An exposed leucine on a helix of the bacterial phosphocarrier protein HPr sits at the centre of the site considered here, surrounded by side chains of a nanobody (VHH). Every structure and every effect on binding described below is computed rather than measured.

Target sequence: MSRAERRVTVASPVGLHARPAARFVTAASEFDGEVRIARPSGASVPATSMLAVLALGVRCGEEIVITAEGEGAEELLDRLAEIAATP

Starting nanobody: QLQLVESGGGLVQPGGSLRLSCAASGFIISDYEMAWVRQPHGKGLEYIATISSGGGKKLYSDSVKGRFTISRDNAKNTLYLQMNSLKPEDTAMYYCARLQLEDDDGLLYKGQGTQVTVSS

Predicted structure:
Amino acid sequence: MSRAERRVTVASPVGLHARPAARFVTAASEFDGEVRIARPSGASVPATSMLAVLALGVRCGEEIVITAEGEGAEELLDRLAEIAATP
Amino acid sequence: QLQLVESGGGLVQPGGSLRLSCAASGFIISDYEMAWVRQPHGKGLEYIATISSGGGKKLYSDSVKGRFTISRDNAKNTLYLQMNSLKPEDTAMYYCARLQLEDDDGLLYKGQGTQVTVSS
Repeated sequence: MSRAERRVTVASPVGLHARPAARFVTAASEFDGEVRIARPSGASVPATSMLAVLALGVRCGEEIVITAEGEGAEELLDRLAEIAATP
Repeated sequence: QLQLVESGGGLVQPGGSLRLSCAASGFIISDYEMAWVRQPHGKGLEYIATISSGGGKKLYSDSVKGRFTISRDNAKNTLYLQMNSLKPEDTAMYYCARLQLEDDDGLLYKGQGTQVTVSS
């Protein structure tokens, strides 16, 4: 029912890798619904796969697009954006 | 000595099919989430698909959903990617991959790759 989208600039010094990526994937995996992530103009991939997130190769200062479908989608996107945007 | 060896790539016309294989040694693939990723010439890695340990859950990039199928044969310690309805934009070096076991850094361990070229 609910579908939401958020564009976020990654502020982690290591980008979306290592511990920030693990926190991101863990949060996405707890959500009861579909969560996807993409680089701008890229294909979306499942945000619940650590391999998929790492393969995006997102560096500090780069933008991502996160989409979520399901109840609480906006709240999840708030949390994921916070994880990605935290230095 | 962990090793992943990809094979099955080649030249194929648009609309065609290929089946990629990834032979694993030094570990048991059923214990791990496994993935296929690809690298188009001059670009970064692109996620294609994952399969869970045990094989019950399969996830796909939107770019290949409905056209590609990830699978594995645990008895042969081998991962597969069936690619149907191939398009020129699928042209890339294809790798199978696994997360590094003892490392929290989230590094991908991948083989040397197999080239897939989709061209008229």

Numbering is sequential along each chain and follows no antibody scheme. The central leucine is target L51, and binder residues E33, A35, T50, L99 and L108 enclose it. Nearby, binder Y47 and L59 lie against target P46, while binder D62 forms a salt bridge with target R36. Each trial applies its changes to the current lead, which is initially the starting nanobody.

## Trial 1

D105G with L108I is predicted to impair binding. Both positions belong to the binder's CDR3 loop, where D105 makes a backbone hydrogen bond to target A18 and L108 covers target L51, L54 and A55. The variant cannot be placed reliably on HPr. Glycine may loosen the loop, but the two effects are not separable here, and neither change is kept.

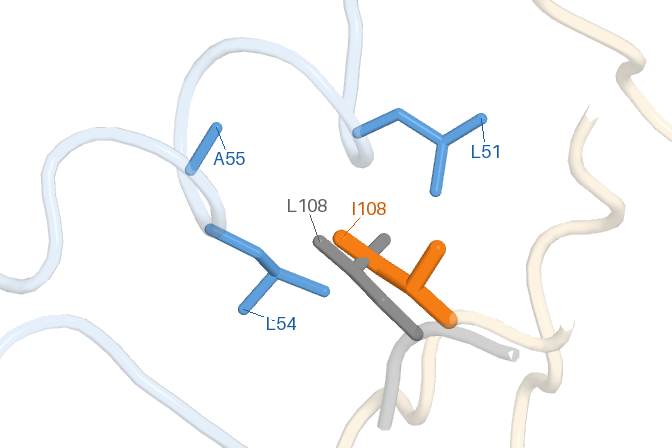
L108I is shown with the old side chain in gray, the new one in orange, and target L51, L54 and A55 in blue. Dashes in these pictures mark polar contacts in a single prediction; only those that persist from model to model count as bonds in the text.

## Trial 2

Combining I29V, L59Y, G106A and L108V also impairs predicted binding, so the starting design stays. Of the original residues, only L59 and L108 make substantial contacts. The variant's position is uncertain, but tyrosine may fit poorly beside target P46, and valine may be too short to cover the target helix.

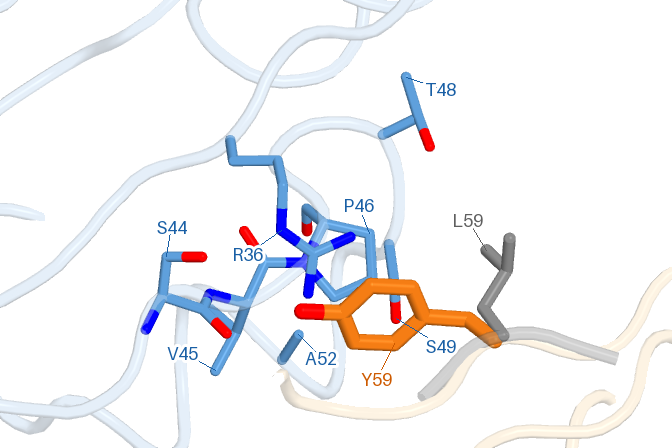
L59Y is overlaid on the earlier design's pose near target V45, P46 and T48.

## Trial 3

E33D and D104I together are predicted to impair binding and are dropped. Binder E33, in CDR1, hydrogen-bonds to target S49 and rests against target L51, whereas D104 only grazes target A18 and R19. No dependable arrangement emerges for the variant. Aspartate retains the charge but is one carbon shorter, which could put the serine out of reach.

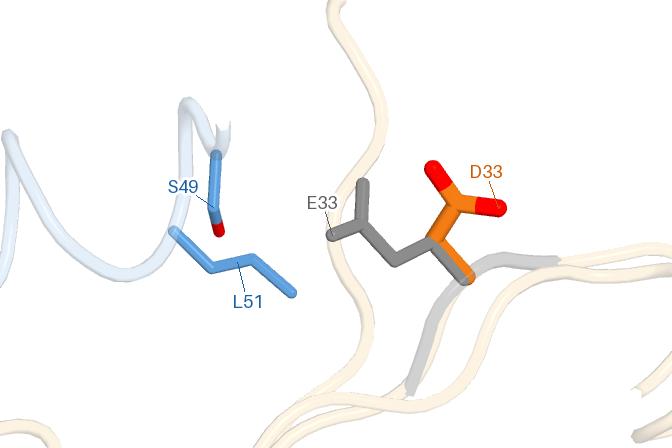
E33D is superimposed on the earlier design's pose beside target S49 and L51.

## Trial 4

With E33R, L59W, D104Y and L108F, modelled binding is impaired, and the current lead stands. The set reverses the charge next to target S49 and introduces three aromatic rings, two where leucines meet the target. Crowding is plausible, although the complex is too uncertain to show it.

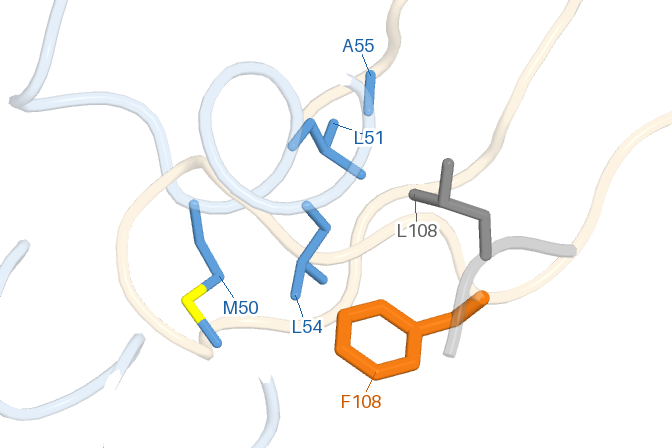
L108F is laid onto the earlier design's pose with target M50, L51, L54 and A55.

## Trial 5

The pair E33L and T50N is predicted to impair binding and is set aside. Both original residues touch target L51. Leucine cannot supply the side-chain hydrogen bond to target S49, and asparagine brings a polar amide toward a hydrophobic surface. Either might explain why the variant finds no convincing fit.

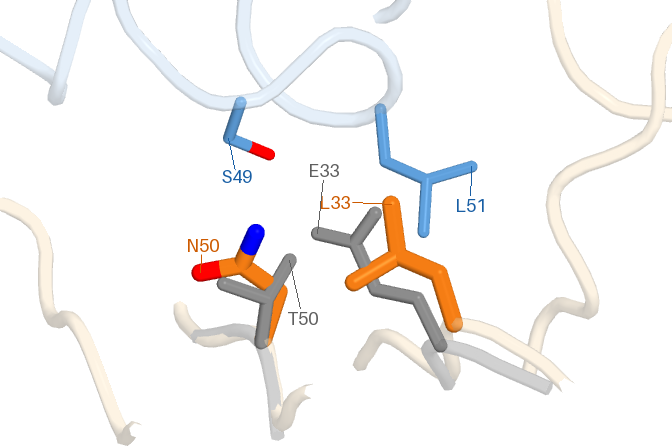
E33L and T50N are overlaid on the earlier design's pose next to target S49 and L51.

## Trial 6

E33T with G106A impairs predicted binding, leaving the current lead in place. G106 only brushes target L54, while E33 engages target S49 and L51. The new contacts cannot be assigned, but threonine, though able to hydrogen-bond, may lack the reach of glutamate.

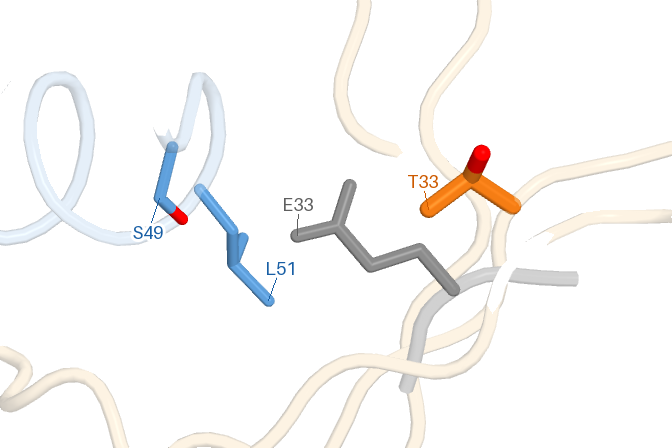
E33T appears beside target S49 and L51.

## Trial 7

S30I with L108I is predicted to improve binding greatly, and this variant becomes the current lead. I108 covers the same target residues as the leucine it replaces, L51, L54 and A55, and position 30 has no consistent contact before or after. Elsewhere, binder T50 gains a hydrogen bond to target S49.

These contacts do not fully explain so large a gain. Because L108I also appears in trial 1, the contrast suggests that S30I helps indirectly, that D105G is harmful, or both.

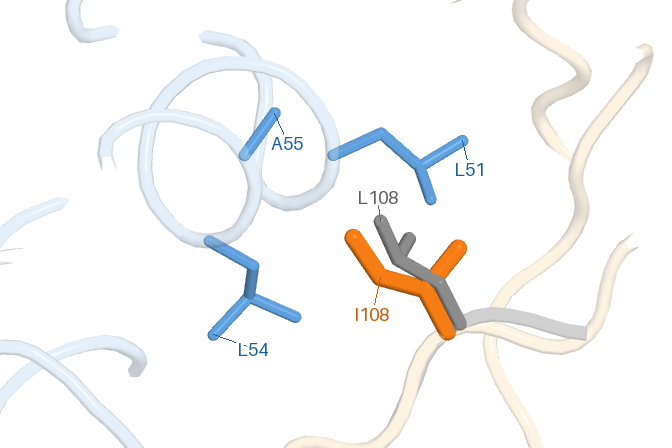
L108I is shown against target L51, L54 and A55.

## Trial 8

L59I and D104F are predicted to impair binding severely, and neither is retained. L59 lies against target P46, and D104 sits at the rim near target A18 and R19. The variant has no trustworthy placement. Branching closer to the backbone may spoil the proline contact, or phenylalanine may suit the arginine's surroundings less well than an acid does.

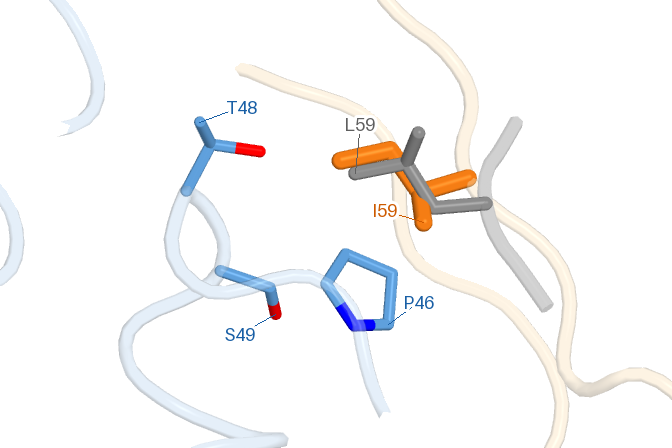
L59I is shown with target P46, T48 and S49.

## Trial 9

The set E33T, S53Y, L59Y and G106A strongly impairs modelled binding and is discarded. In the current lead, E33 hydrogen-bonds to both target S49 and the backbone of target L51, while S53 makes no lasting contact. Shortening E33 and enlarging L59 are both plausible causes, but no reliable complex is available to distinguish them.

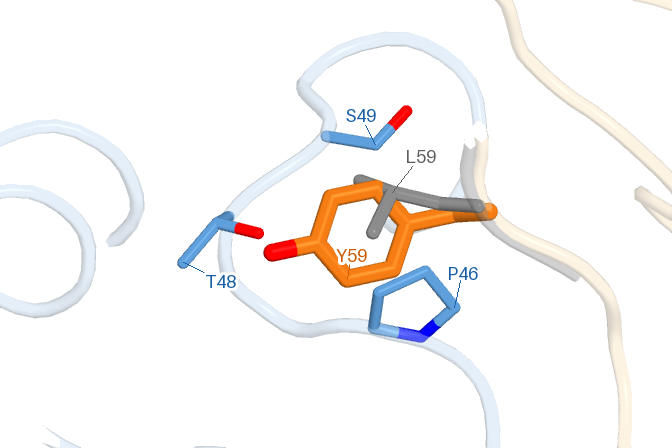
L59Y is superimposed on the earlier design's pose near target P46, T48 and S49.

## Trial 10

E33Y, L59Q, D104W and G106V together are predicted to impair binding sharply, so the current lead holds. They replace the hydrogen-bonding glutamate, put a polar group by target P46, and add bulk where CDR3 skims target A18, R19 and L54. Any of these could contribute to the loss of a well-defined binding position.

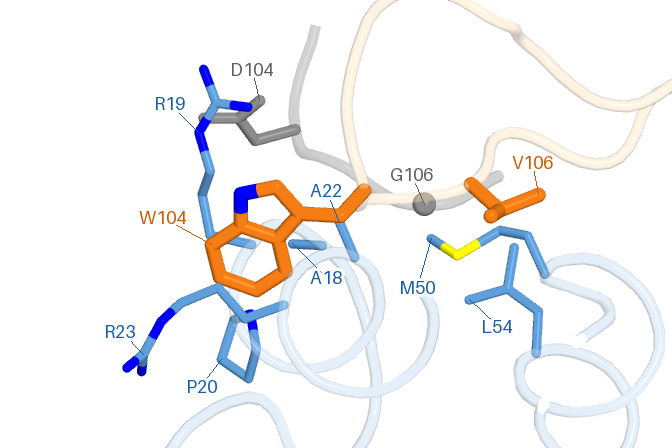
D104W and G106V are laid onto the earlier design's pose near target A18, R19, M50 and L54.

## Trial 11

D105E with G106A is predicted to improve binding, and both enter the current lead. D105 lightly touches target H17 and A18, and E105 grazes only A18. At position 106, glancing contact moves from target A18 and L54 to target M50 and L54. Binder T50 loses its hydrogen bond to target S49. Alanine may steady the loop beside this hydrophobic patch, but such slight contacts leave the gain largely unexplained.

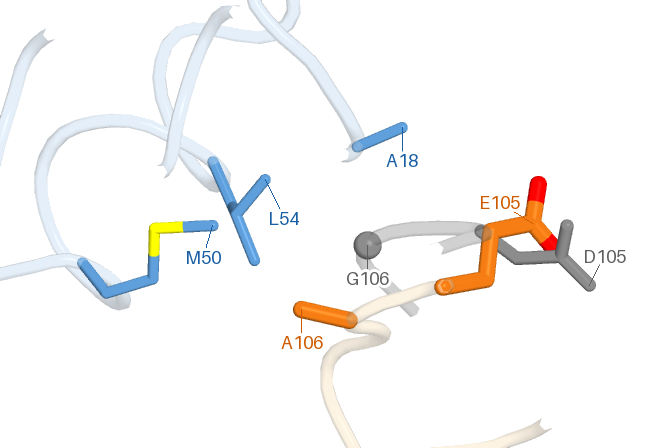
G106A and D105E are shown with target A18, M50 and L54.

## Trial 12

I29V with L59Y greatly impairs predicted binding and is not carried forward. Y59 still meets target P46, and neither residue at position 29 has a stable contact. Binder T50 shifts from target L51 to target S49, forming a hydrogen bond there, and E33 gains one to the backbone of target L51. Tyrosine may distort the fit, or valine may alter CDR1, but the contacts alone do not account for the loss.

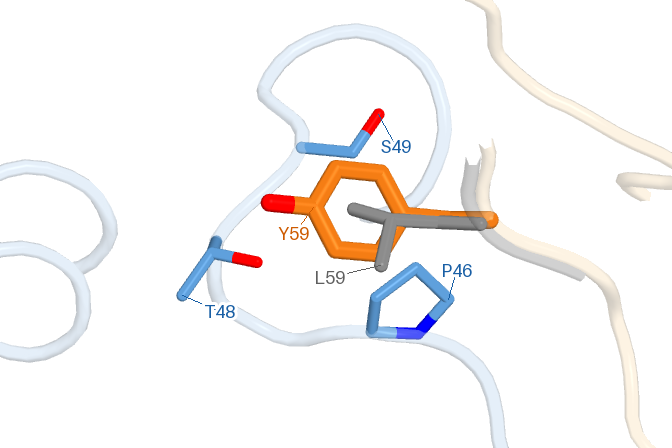
L59Y appears next to target P46, T48 and S49.

## Trial 13

D104L and I108V are predicted to impair binding heavily, and both are dropped. In the current lead, D104 forms a salt bridge with target R19, which leucine replaces with a simple packing contact. V108 reaches target L51 but no longer L54 or A55, and binder T50 also loses touch with target L51. Reduced coverage of the helix is a likely cause, possibly compounded by the missing charge pair.

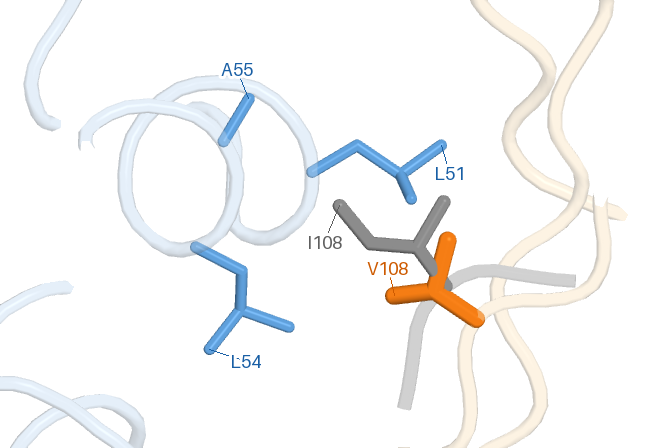
I108V is shown beside target L51, L54 and A55.

## Trial 14

With L101D, D103G, L107F and I108P, computed binding is severely impaired, and the current lead remains. L101 and D103 have no regular target partner, and L107 only skims target L54. The variant cannot be positioned with confidence. Proline is the most obvious suspect, since it removes the isoleucine covering the target helix and constrains the binder's backbone.

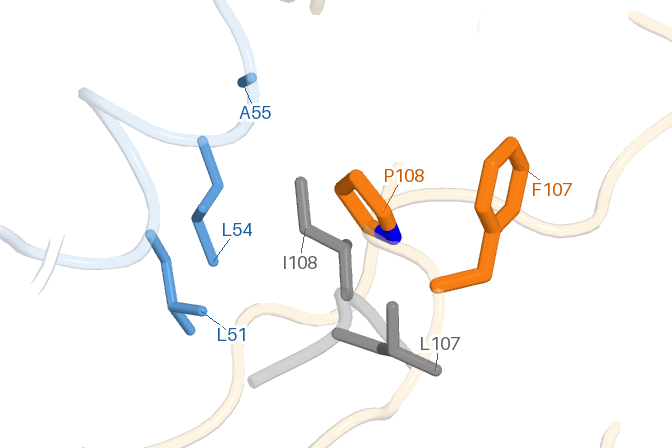
I108P and L107F are shown with target L51, L54 and A55.

## Trial 15

Y32N, Q100A, D103G and E105D together are predicted to improve binding, and the variant becomes the current lead. The first three positions make no persistent contact in either form, and the restored D105 grazes target A18 as glutamate does. Binder E33 gains a hydrogen bond to the backbone of target L51, T50 moves from target L51 to touch and hydrogen-bond target S49, and D104 loses its salt bridge with target R19.

The benefit may come indirectly from loop shape. The same E33 and T50 rearrangement accompanies a large loss in trial 12, so the added hydrogen bonds are not a sufficient explanation.

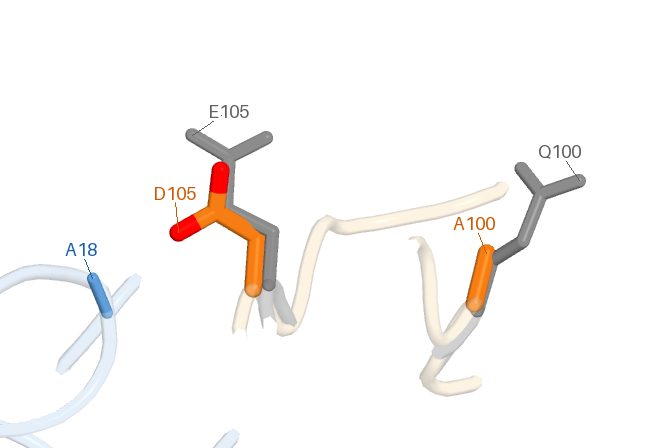
E105D and Q100A are shown with target A18.

## Trial 16

Introducing E33R, L59Y, L99I and A106G strongly impairs predicted binding, and none is kept. Arginine's side chain cannot accept hydrogen bonds as E33 does, and isoleucine reshapes the residue lying against target M50 and L51. These are possible causes only, since the variant yields no credible complex.

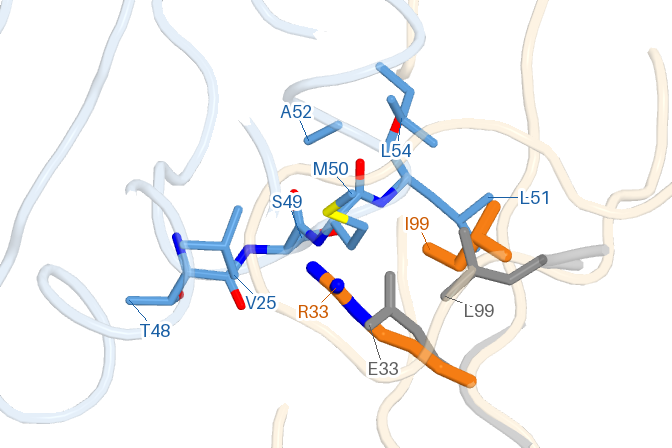
E33R and L99I are overlaid on the earlier design's pose near target S49, M50 and L51.

## Trial 17

A35I, L59N, L99F and D105I are predicted to impair binding greatly, so the current lead is unchanged. A35 and L99 both border target L51, and larger residues may leave it too little room. Asparagine also offers target P46 less hydrophobic surface than leucine. The variant's own contacts remain unresolved.

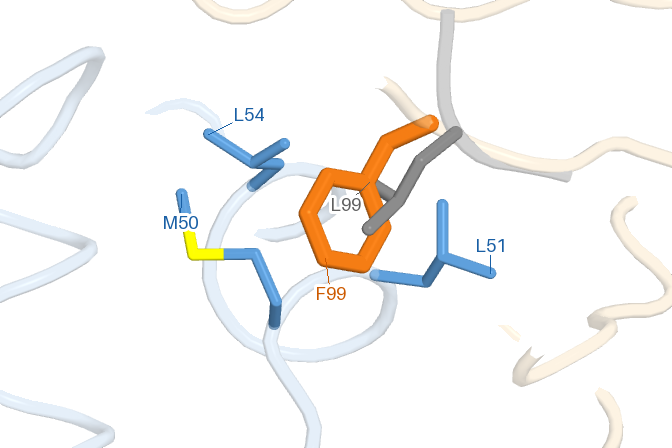
L99F appears alongside target M50, L51 and L54.

## The resulting design

The best design overall comes from trial 15. It differs from the start by S30I, Y32N, Q100A, D103G, G106A and L108I, has a confidently modelled interface, and is predicted to bind far better.

Final sequence: QLQLVESGGGLVQPGGSLRLSCAASGFIIIDNEMAWVRQPHGKGLEYIATISSGGGKKLYSDSVKGRFTISRDNAKNTLYLQMNSLKPEDTAMYYCARLALEGDDALIYKGQGTQVTVSS

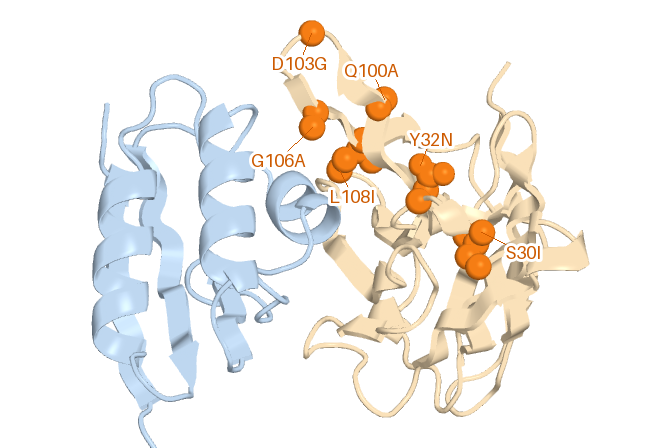
The whole final complex is shown with the target in pale blue, the binder in pale orange, and side chains that differ from the start as orange spheres.

## What HPr asks of a binder

The predictions favor a close-fitting aliphatic pocket around target L51, with a small residue at binder position 35, leucine at 99, and isoleucine at 108, large enough to reach target L54 and A55. At its polar edge they favor glutamate at 33, which hydrogen-bonds to target S49 and the L51 backbone, supported by threonine at 50.

Along the neighbouring target loop, the aromatic binder Y47 and aliphatic L59 cover target P46. The acidic binder D62 pairs with target R36 and hydrogen-bonds to target S44, and the backbone of binder Y60 also engages that arginine. Positions 47, 60 and 62 are never varied, so their importance is inferred from contacts alone.

The predictions argue against replacing binder E33 or L59, placing valine, phenylalanine or proline at 108, or putting a hydrophobic residue at 104. Every such variant fares worse, although each carries other changes too. The favored designs preserve the chemistry of the central contacts and vary mainly at loop positions that touch HPr lightly or not at all.